# Mutating a nanobody against a bacterial transposase domain

The target is a bacterial protein containing a transposase IS200-like domain. The site spans helices, neighboring strands and loops, mixing hydrophobic side chains with charged ones. Our binder is a 123-residue nanobody.

Target sequence: MSRPLRLEFPESLHHVSSRGNARQDIFRDDTDRELFVALLGTCVKRFDWTVTAYVLMSNHVHLVIQLTSETLSRGMKWLNGKYAQAFNRRHRRGGHLFQGRPDMRLVTSCSIR

Starting nanobody: QVQLVESGGGLVQAGGSLRLSCTASGRIDGVNVMAWFRQAPGKERDRVSAIKWSGKRTWYHDSVKGRFTISRDNAKNTVYLQMNSLKPEDTAVYYCAAPFLFFGEPGTPKYYWGQGTQVTVSS

Predicted starting complex, target first:
């Protein structure tokens, strides 16, 4: 019976995706997912984001975030960097976890019709 | 992991005022929005108002704009709903709510809910 809080704050809505390098898994188990969600929560508070949806697939993540656009790149850099560091430490690997920078797209009403 | 406790409900005549309080405790690190919902008898729970913990943004349902004011006291982890010019149609159980992140498929933020406080507006 509970409904998600509808995002009617006067902030832009963005779709963000991050993908594992060479389509490798970025989440190997639920502990990894829990860590990512915890870091996302910290990021939400630091950058005043509102997350309306998120999908944690094995080799990529999608987020729908309402925020001021100034914080998106900086916040995603922090989030993915912290997660990659923790993932590499936990799984004793090195190198880049994510393929490049996250794909960030403004969600506009122009595409509703 | 987050407890929300509402207070301040009661019986009031139309045109009157009430102030609701919601105090948050527990693991509130990821909570940055607090909201009020209400549920009238036989109806679904509906959004009333919301506030960012930063204090920079507020939101009001059209039916309460100009009559209700949401505010916060971060030192007390408390959100208030000042309800003025109350009408019989404002009669409902009022719930404080906070979205939190929970992993899963599909991932939609869930809510922590208070137990609710009854507001009854007599004509």
């Amino acid at each position: 019976m509970s409904r998600p809080l509808r995002l009617e704050f006067p902030e832009s809505l963005h779709h963000v995706s991050s993908r594992g390098n060479a389509r490798q898994d970025i989440f190997r188990d639920d502990t990894d997912r829990e860590l990512f969600v915890a870091l996302l929560g910290t990021c939400v508070k630091r950058f005043d984001w509102t997350v309306t949806a998120y999908v944690l697939m094995s080799n990529h993540v999608h987020l729908v975030i309402q925020l001021t656009s100034e914080t998106l790149s900086r916040g995603m850099k922090w989030l993915n960097g912290k997660y990659a560091q923790a993932f590499n430490r936990r799984h004793r690997r090195g190198g880049h976890l994510f393929q490049g920078r996250p794909d960030m797209r403004l969600v506009t009403s122009c595409s509703i019709r | 992991q987050v407890q929300l406790v509402e207070s301040g409900g009661g019986l009031v005549q139309a045109g009157g005022s009430l102030r609701l309080s919601c105090t948050a405790s527990g693991r509130i690190d990821g909570v940055n929005v607090m909201a009020w919902f209400r549920q009238a008898p036989g109806k679904e729970r509906d959004r009333v108002s919301a506030i960012k913990w930063s204090g920079k943004r507020t939101w009001y349902h059209d039916s309460v704009k100009g009559r209700f004011t949401i505010s916060r006291d971060n030192a007390k982890n408390t959100v208030y709903l000042q309800m003025n010019s109350l009408k019989p149609e404002d009669t409902a159980v009022y719930y404080c709510a906070a979205p939190f992140l929970f992993f899963g498929e599909p991932g939609t933020p869930k809510y922590y809910w208070g137990q609710g406080t009854q507001v009854t507006v007599s004509s």

Every structure and binding effect here is computed, so however plausible, none is a measurement. Residues are numbered sequentially along each chain, not by an antibody scheme. All mutations are in the nanobody, and each mutant is built on, and compared with, the best design so far.

## G107S

G107, in CDR3, makes a backbone-to-backbone hydrogen bond with the target's Y54. The predicted call for G107S is unchanged binding. Serine keeps that bond, which needs no side chain, and the starting design stays in place.

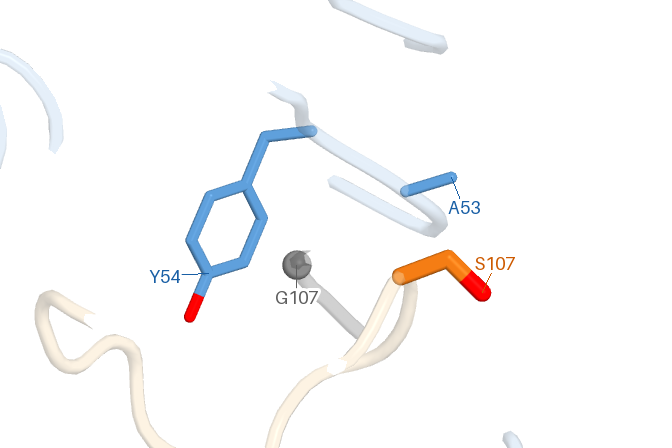
G107S beside the target's A53 and Y54, with the old side chain gray, the new one orange and target residues blue. In every panel, a dashed line is a polar contact in that particular model; only those that persist from model to model count as bonds in the text.

## D29H + F102M

D29, in CDR1, grazes the target's G41 and K45, while the backbone of F102, in CDR3, hydrogen-bonds to the target's Y54. This pair is worth a look because it is predicted to impair binding. The mutant has no reliable placement on the target, and either mutation could be responsible.

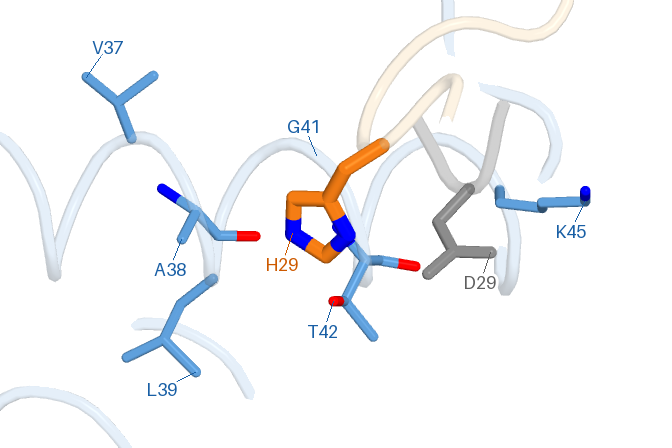
D29H, overlaid on the earlier pose, near the target's G41, T42 and K45.

## A50M + G107D

A50, in CDR2, lightly contacts the target's F9, and G107 bonds to the backbone of the target's Y54. The computed outcome is a less stable complex, with no dependable pose. Methionine's bulk or aspartate's charge may fit poorly, but the two can't be separated.

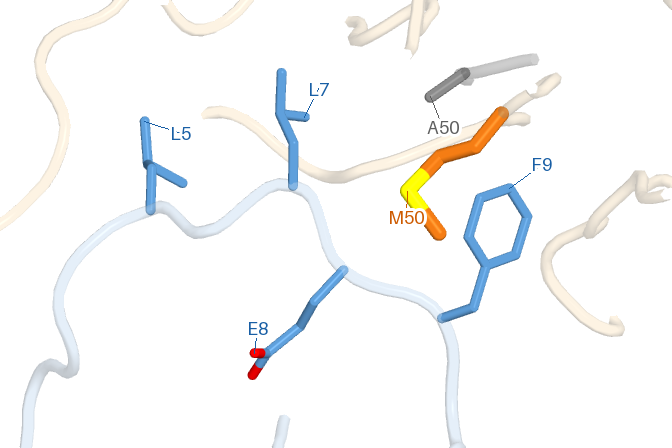
A50M near the target's L5, L7, E8 and F9.

## D29E

D29 sits at the fringe, brushing the target's G41 and K45. For the D29E variant, predicted binding persists about unchanged. Glutamate keeps the charge and also skims the target's T42, apparently too lightly to matter. The nanobody's P99 meets the target's L5, but we keep the starting design.

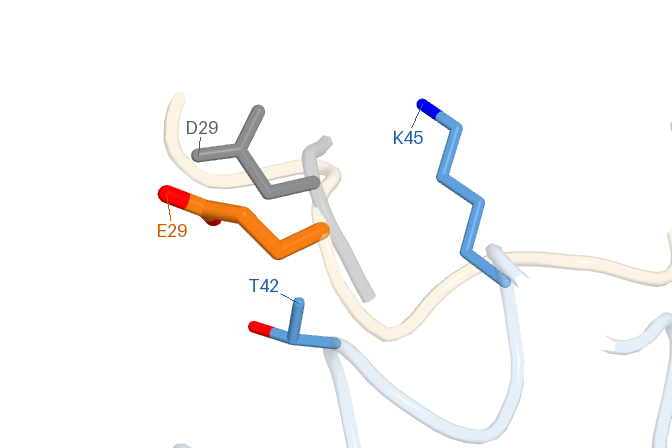
D29E beside the target's T42 and K45.

## A35F + R57Y

A35, in CDR1, just reaches the target's L5, and R57, in CDR2, rests against the target's F9 and P10. The prediction for this pair is unfavorable. No trustworthy pose emerges, so crowding by phenylalanine and loss of arginine's charge both remain guesses.

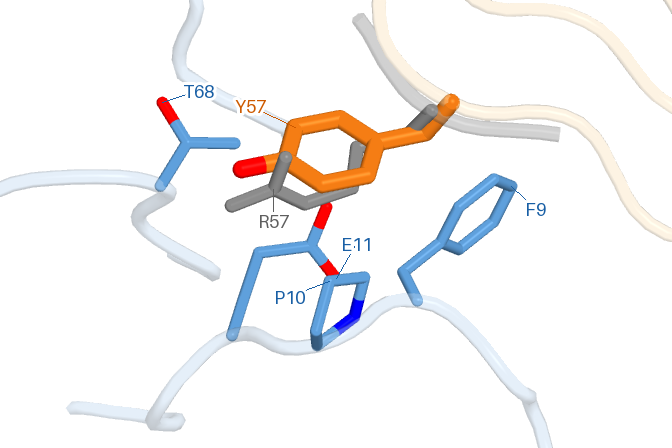
R57Y near the target's F9, P10 and E11.

## F103W

F103, in CDR3, lies against the target's helical D30, R33 and E34. If F103W is applied, binding is expected to stay flat. Tryptophan keeps those contacts, hydrogen-bonds to the target's D30 and reaches its L56. Either ring seems to serve, and phenylalanine stays.

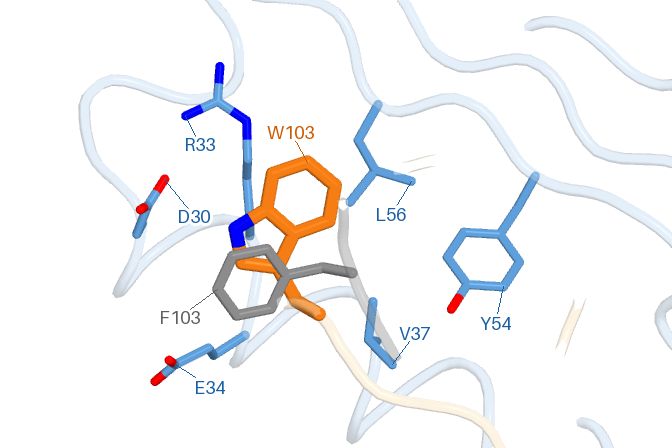
F103W among the target's D30, R33, E34 and L56.

## P106V

P106, in CDR3, makes glancing contact with the target's Y54. The modelled call for P106V is no real change. Valine leans on the target's V55, while the nanobody's E105 gains a salt bridge to the target's R33 and a backbone bond to its L56. These additions bring no evident benefit, so the mutation is set aside.

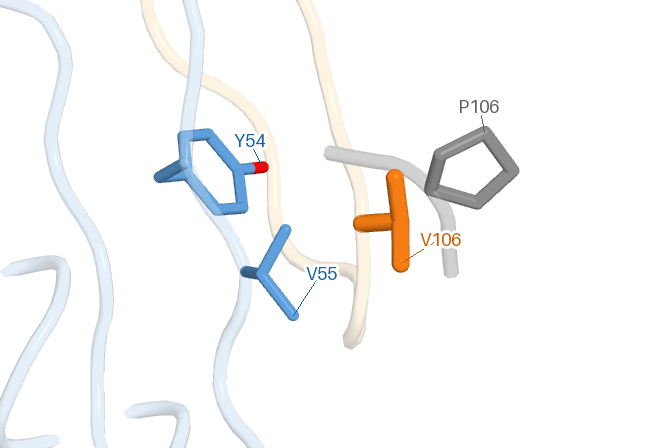
P106V beside the target's Y54 and V55.

## G30N

G30, in CDR1, skims the target's G41 and V44. G30N is worth a look because it doesn't move predicted binding. Asparagine only brushes the target's K45. The nanobody's A35 and R57 pick up the target's L7 and E11, while its K52 loses a hydrogen bond to the target's T50, perhaps an even trade.

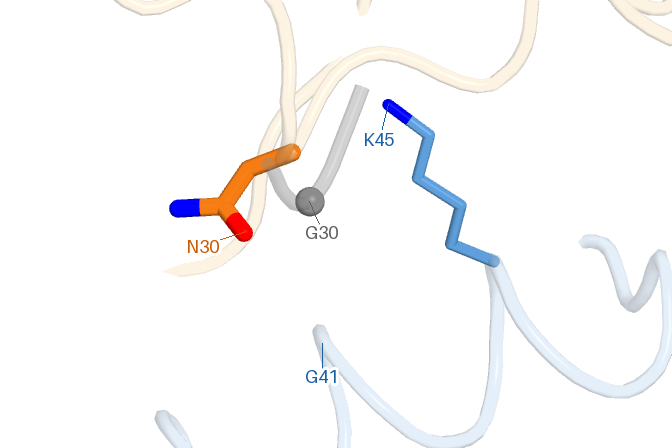
G30N near the target's G41 and K45.

## I51L

I51, in CDR2, has only marginal contact with the target's F9. The computed outcome of I51L is a destabilized complex, lacking a reliable pose. So light a contact doesn't explain this, though isoleucine's branching may help support the loop. The starting design still leads.

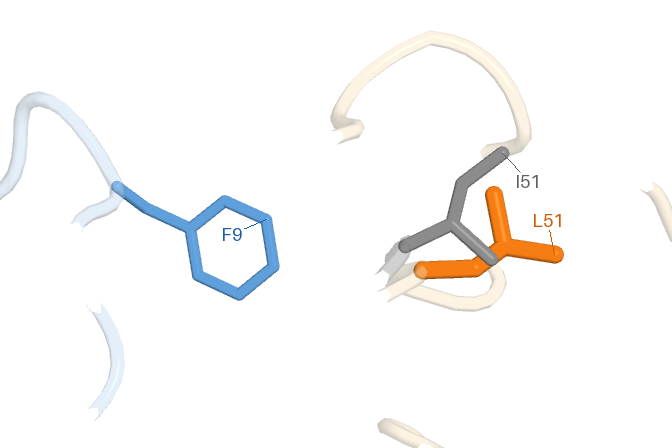
I51L near the target's F9.

## N32Q

N32, in CDR1, rests on the target's V44 and hydrogen-bonds to the backbone of its W49. For the N32Q variant, predicted binding improves.

Glutamine keeps the V44 contact, adds the target's T50 and V51, and bonds to the V51 backbone instead. The extra methylene probably carries the amide to a better spot on this strand. The nanobody's K52 and W53 also settle against the target's D48 and K45, although R57 leaves the target's P10. This becomes the best design so far.

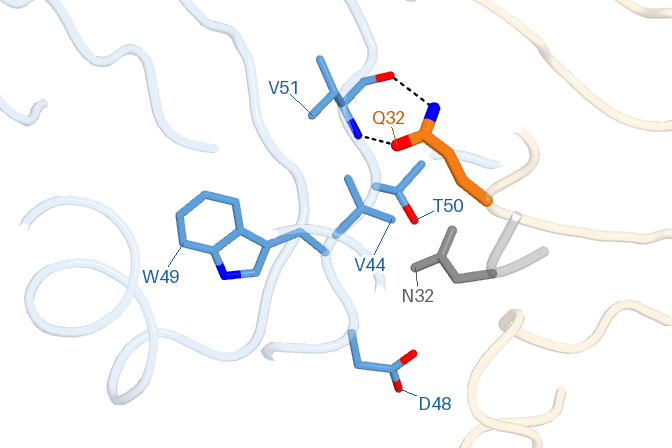
N32Q with the target's V44, W49, T50 and V51.

## G55S + P106S

G55, in CDR2, has no steady target contact, and P106 now lies against the target's V55. The prediction for this pair is favorable.

S55 hydrogen-bonds to the target's D48, taking over from the nanobody's S54, which replaces W53 against the target's K45. S106 bonds through its backbone to the target's Y54, while Q32 loses its packing against the target's V51. Small polar residues may suit both loops, but neither earns the credit alone. Both are carried forward.

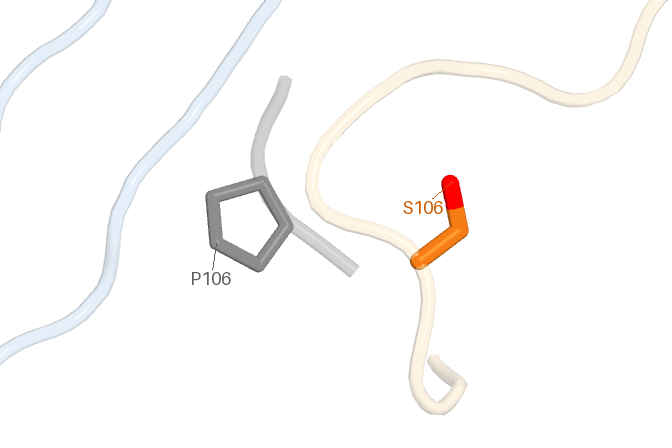
P106S, with the old binder overlaid on the new pose and no target residue close enough to draw.

## Y111L

Y111, in CDR3, covers the target's P4 and L5 and hydrogen-bonds to the L5 backbone. If Y111L is applied, binding is expected to stay level. Leucine hardly reaches the target's L5, and the pose shifts. The nanobody's G107 and P109 gain contacts with the target's Y54 as L101 loses the target's V37 and L40, changes that may offset each other. Tyrosine stays.

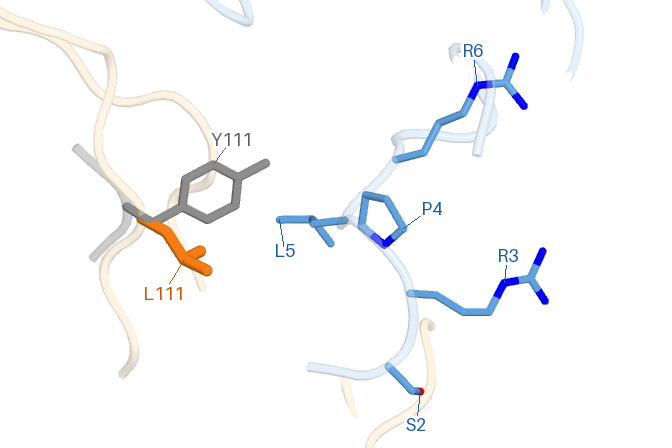
Y111L near the target's P4, L5 and R6.

## Q32V + I51F

Q32 contacts the target's V44 and T50 and bonds to its V51 backbone, while I51 grazes the target's F9. The predicted call is greatly weakened binding, with no credible pose. Valine's side chain cannot hydrogen-bond, and position 51 has already resisted a milder change, so both are suspects.

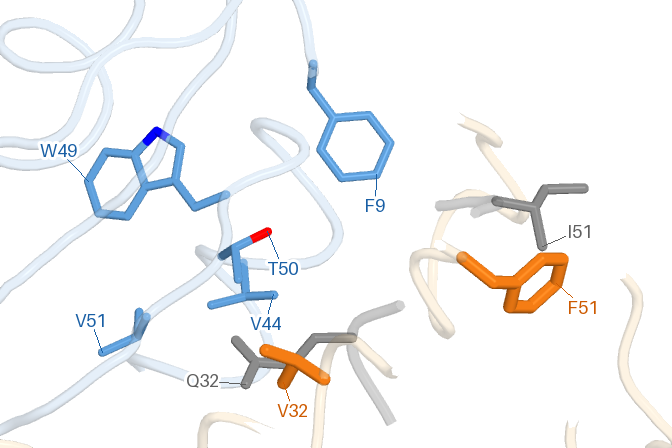
Q32V + I51F near the target's F9, V44, T50 and V51.

## Q32F + K52R

Q32 bonds to the target's V51 backbone. K52, in CDR2, lies against the target's F9 and D48, forms a salt bridge with its E11, and hydrogen-bonds to its T50 and D48 backbone. This pair is worth a look because it severely impairs predicted binding. No reliable pose remains. Phenylalanine lacks the amide, and arginine may be the wrong shape for lysine's niche, but neither is tested alone.

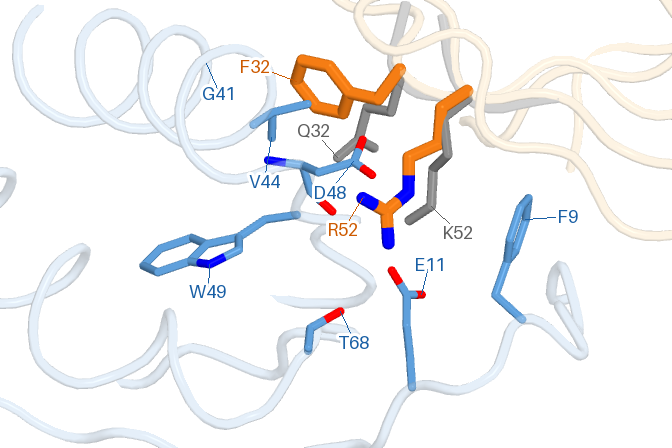
Q32F + K52R, overlaid on the earlier pose, near the target's F9, E11, V44 and D48.

## P99N

P99, in CDR3, sits against the target's L5. The computed outcome of P99N is a more stable complex.

Asparagine makes no steady target contact. Q32 regains its packing against the target's V51, but the nanobody's V33 leaves the target's F9, F37 leaves the target's L5, and Y111 loses its bond to the L5 backbone. The contacts hardly explain the gain; removing proline may let CDR3 settle differently. This is now the best design so far.

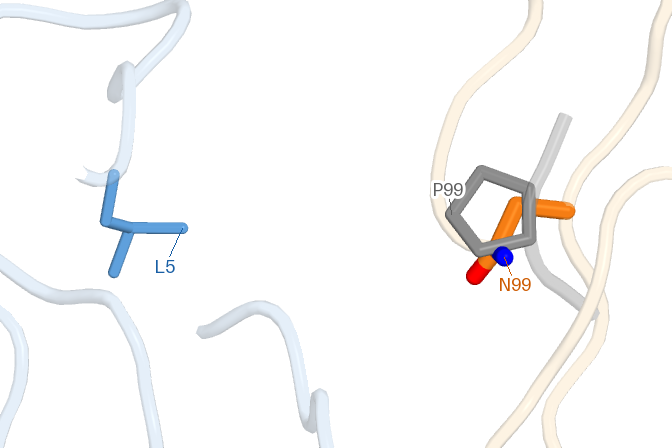
P99N near the target's L5.

## F102Y

F102 hydrogen-bonds through its backbone to the target's Y54. For the F102Y variant, predicted binding remains about the same. The bond survives and the added hydroxyl finds no evident partner, so phenylalanine stays.

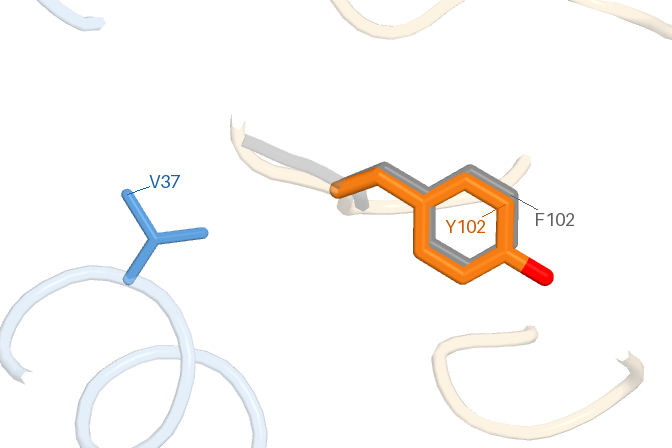
F102Y near the target's V37.

## Q32Y

Q32 nestles against the target's V44, T50 and V51 and bonds to the V51 backbone. The prediction for Q32Y is strongly unfavorable, with no dependable pose. A rigid ring probably cannot fit where the slender amide does.

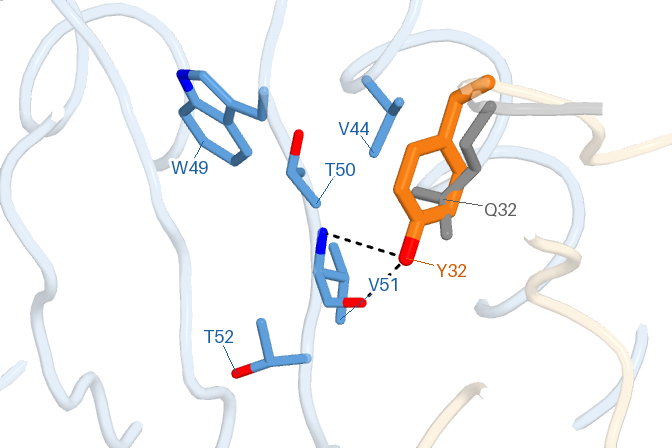
Q32Y near the target's V44, T50 and V51.

## Q32N

Q32 spans the target's V44, T50 and V51, and this mutation restores the original asparagine. If Q32N is applied, binding is expected to fall sharply. The mutant has no reliable pose, although asparagine worked at the start. The loops carrying the later mutations may depend on glutamine's longer reach.

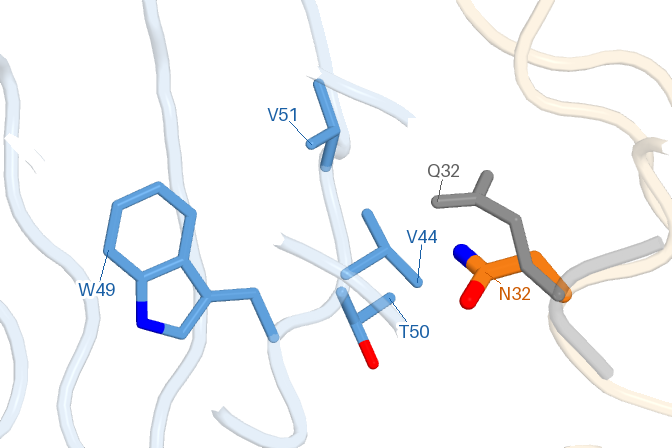
Q32N near the target's V44, W49, T50 and V51.

## The final design

The best design overall carries N32Q + G55S + P99N + P106S. It is predicted to bind far better than the start, through a confidently modelled interface.

Final nanobody: QVQLVESGGGLVQAGGSLRLSCTASGRIDGVQVMAWFRQAPGKERDRVSAIKWSSKRTWYHDSVKGRFTISRDNAKNTVYLQMNSLKPEDTAVYYCAANFLFFGESGTPKYYWGQGTQVTVSS

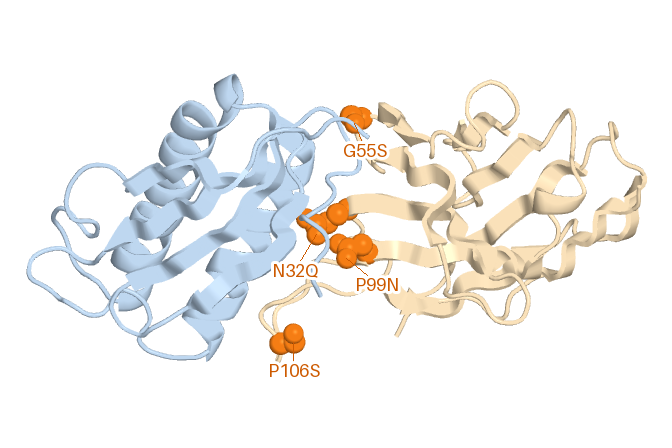
The final complex, with the target pale blue, the binder pale orange and the mutated side chains as orange spheres.

## What this target wants

The predictions favor glutamine at nanobody position 32, long enough to lie along the target's V44, T50 and V51 and bond to the V51 backbone. In CDR2, they favor positive and small polar side chains: K52 and R57 pair with the target's E11 and D48, and S55 bonds to D48. Nearby, A50 and W59 meet the target's F9, and framework R47 pairs with the target's E8.

In CDR3, the modelled interface uses hydrophobic L101 against the target's V37, L40, V51 and Y54, and an aromatic ring at 103 against the helix. Positions 102, 106 and 107 hold the target's Y54 through backbone bonds and tolerate some substitutions. Asparagine is favored over proline at 99, and the serines at 55 and 106 are supported only as a pair.

The predictions argue against shortening Q32 or making it aromatic, and against disturbing I51. They also warn against counting on extra contacts: F103W and P106V add some without improving computed binding, while P99N improves it despite shedding some.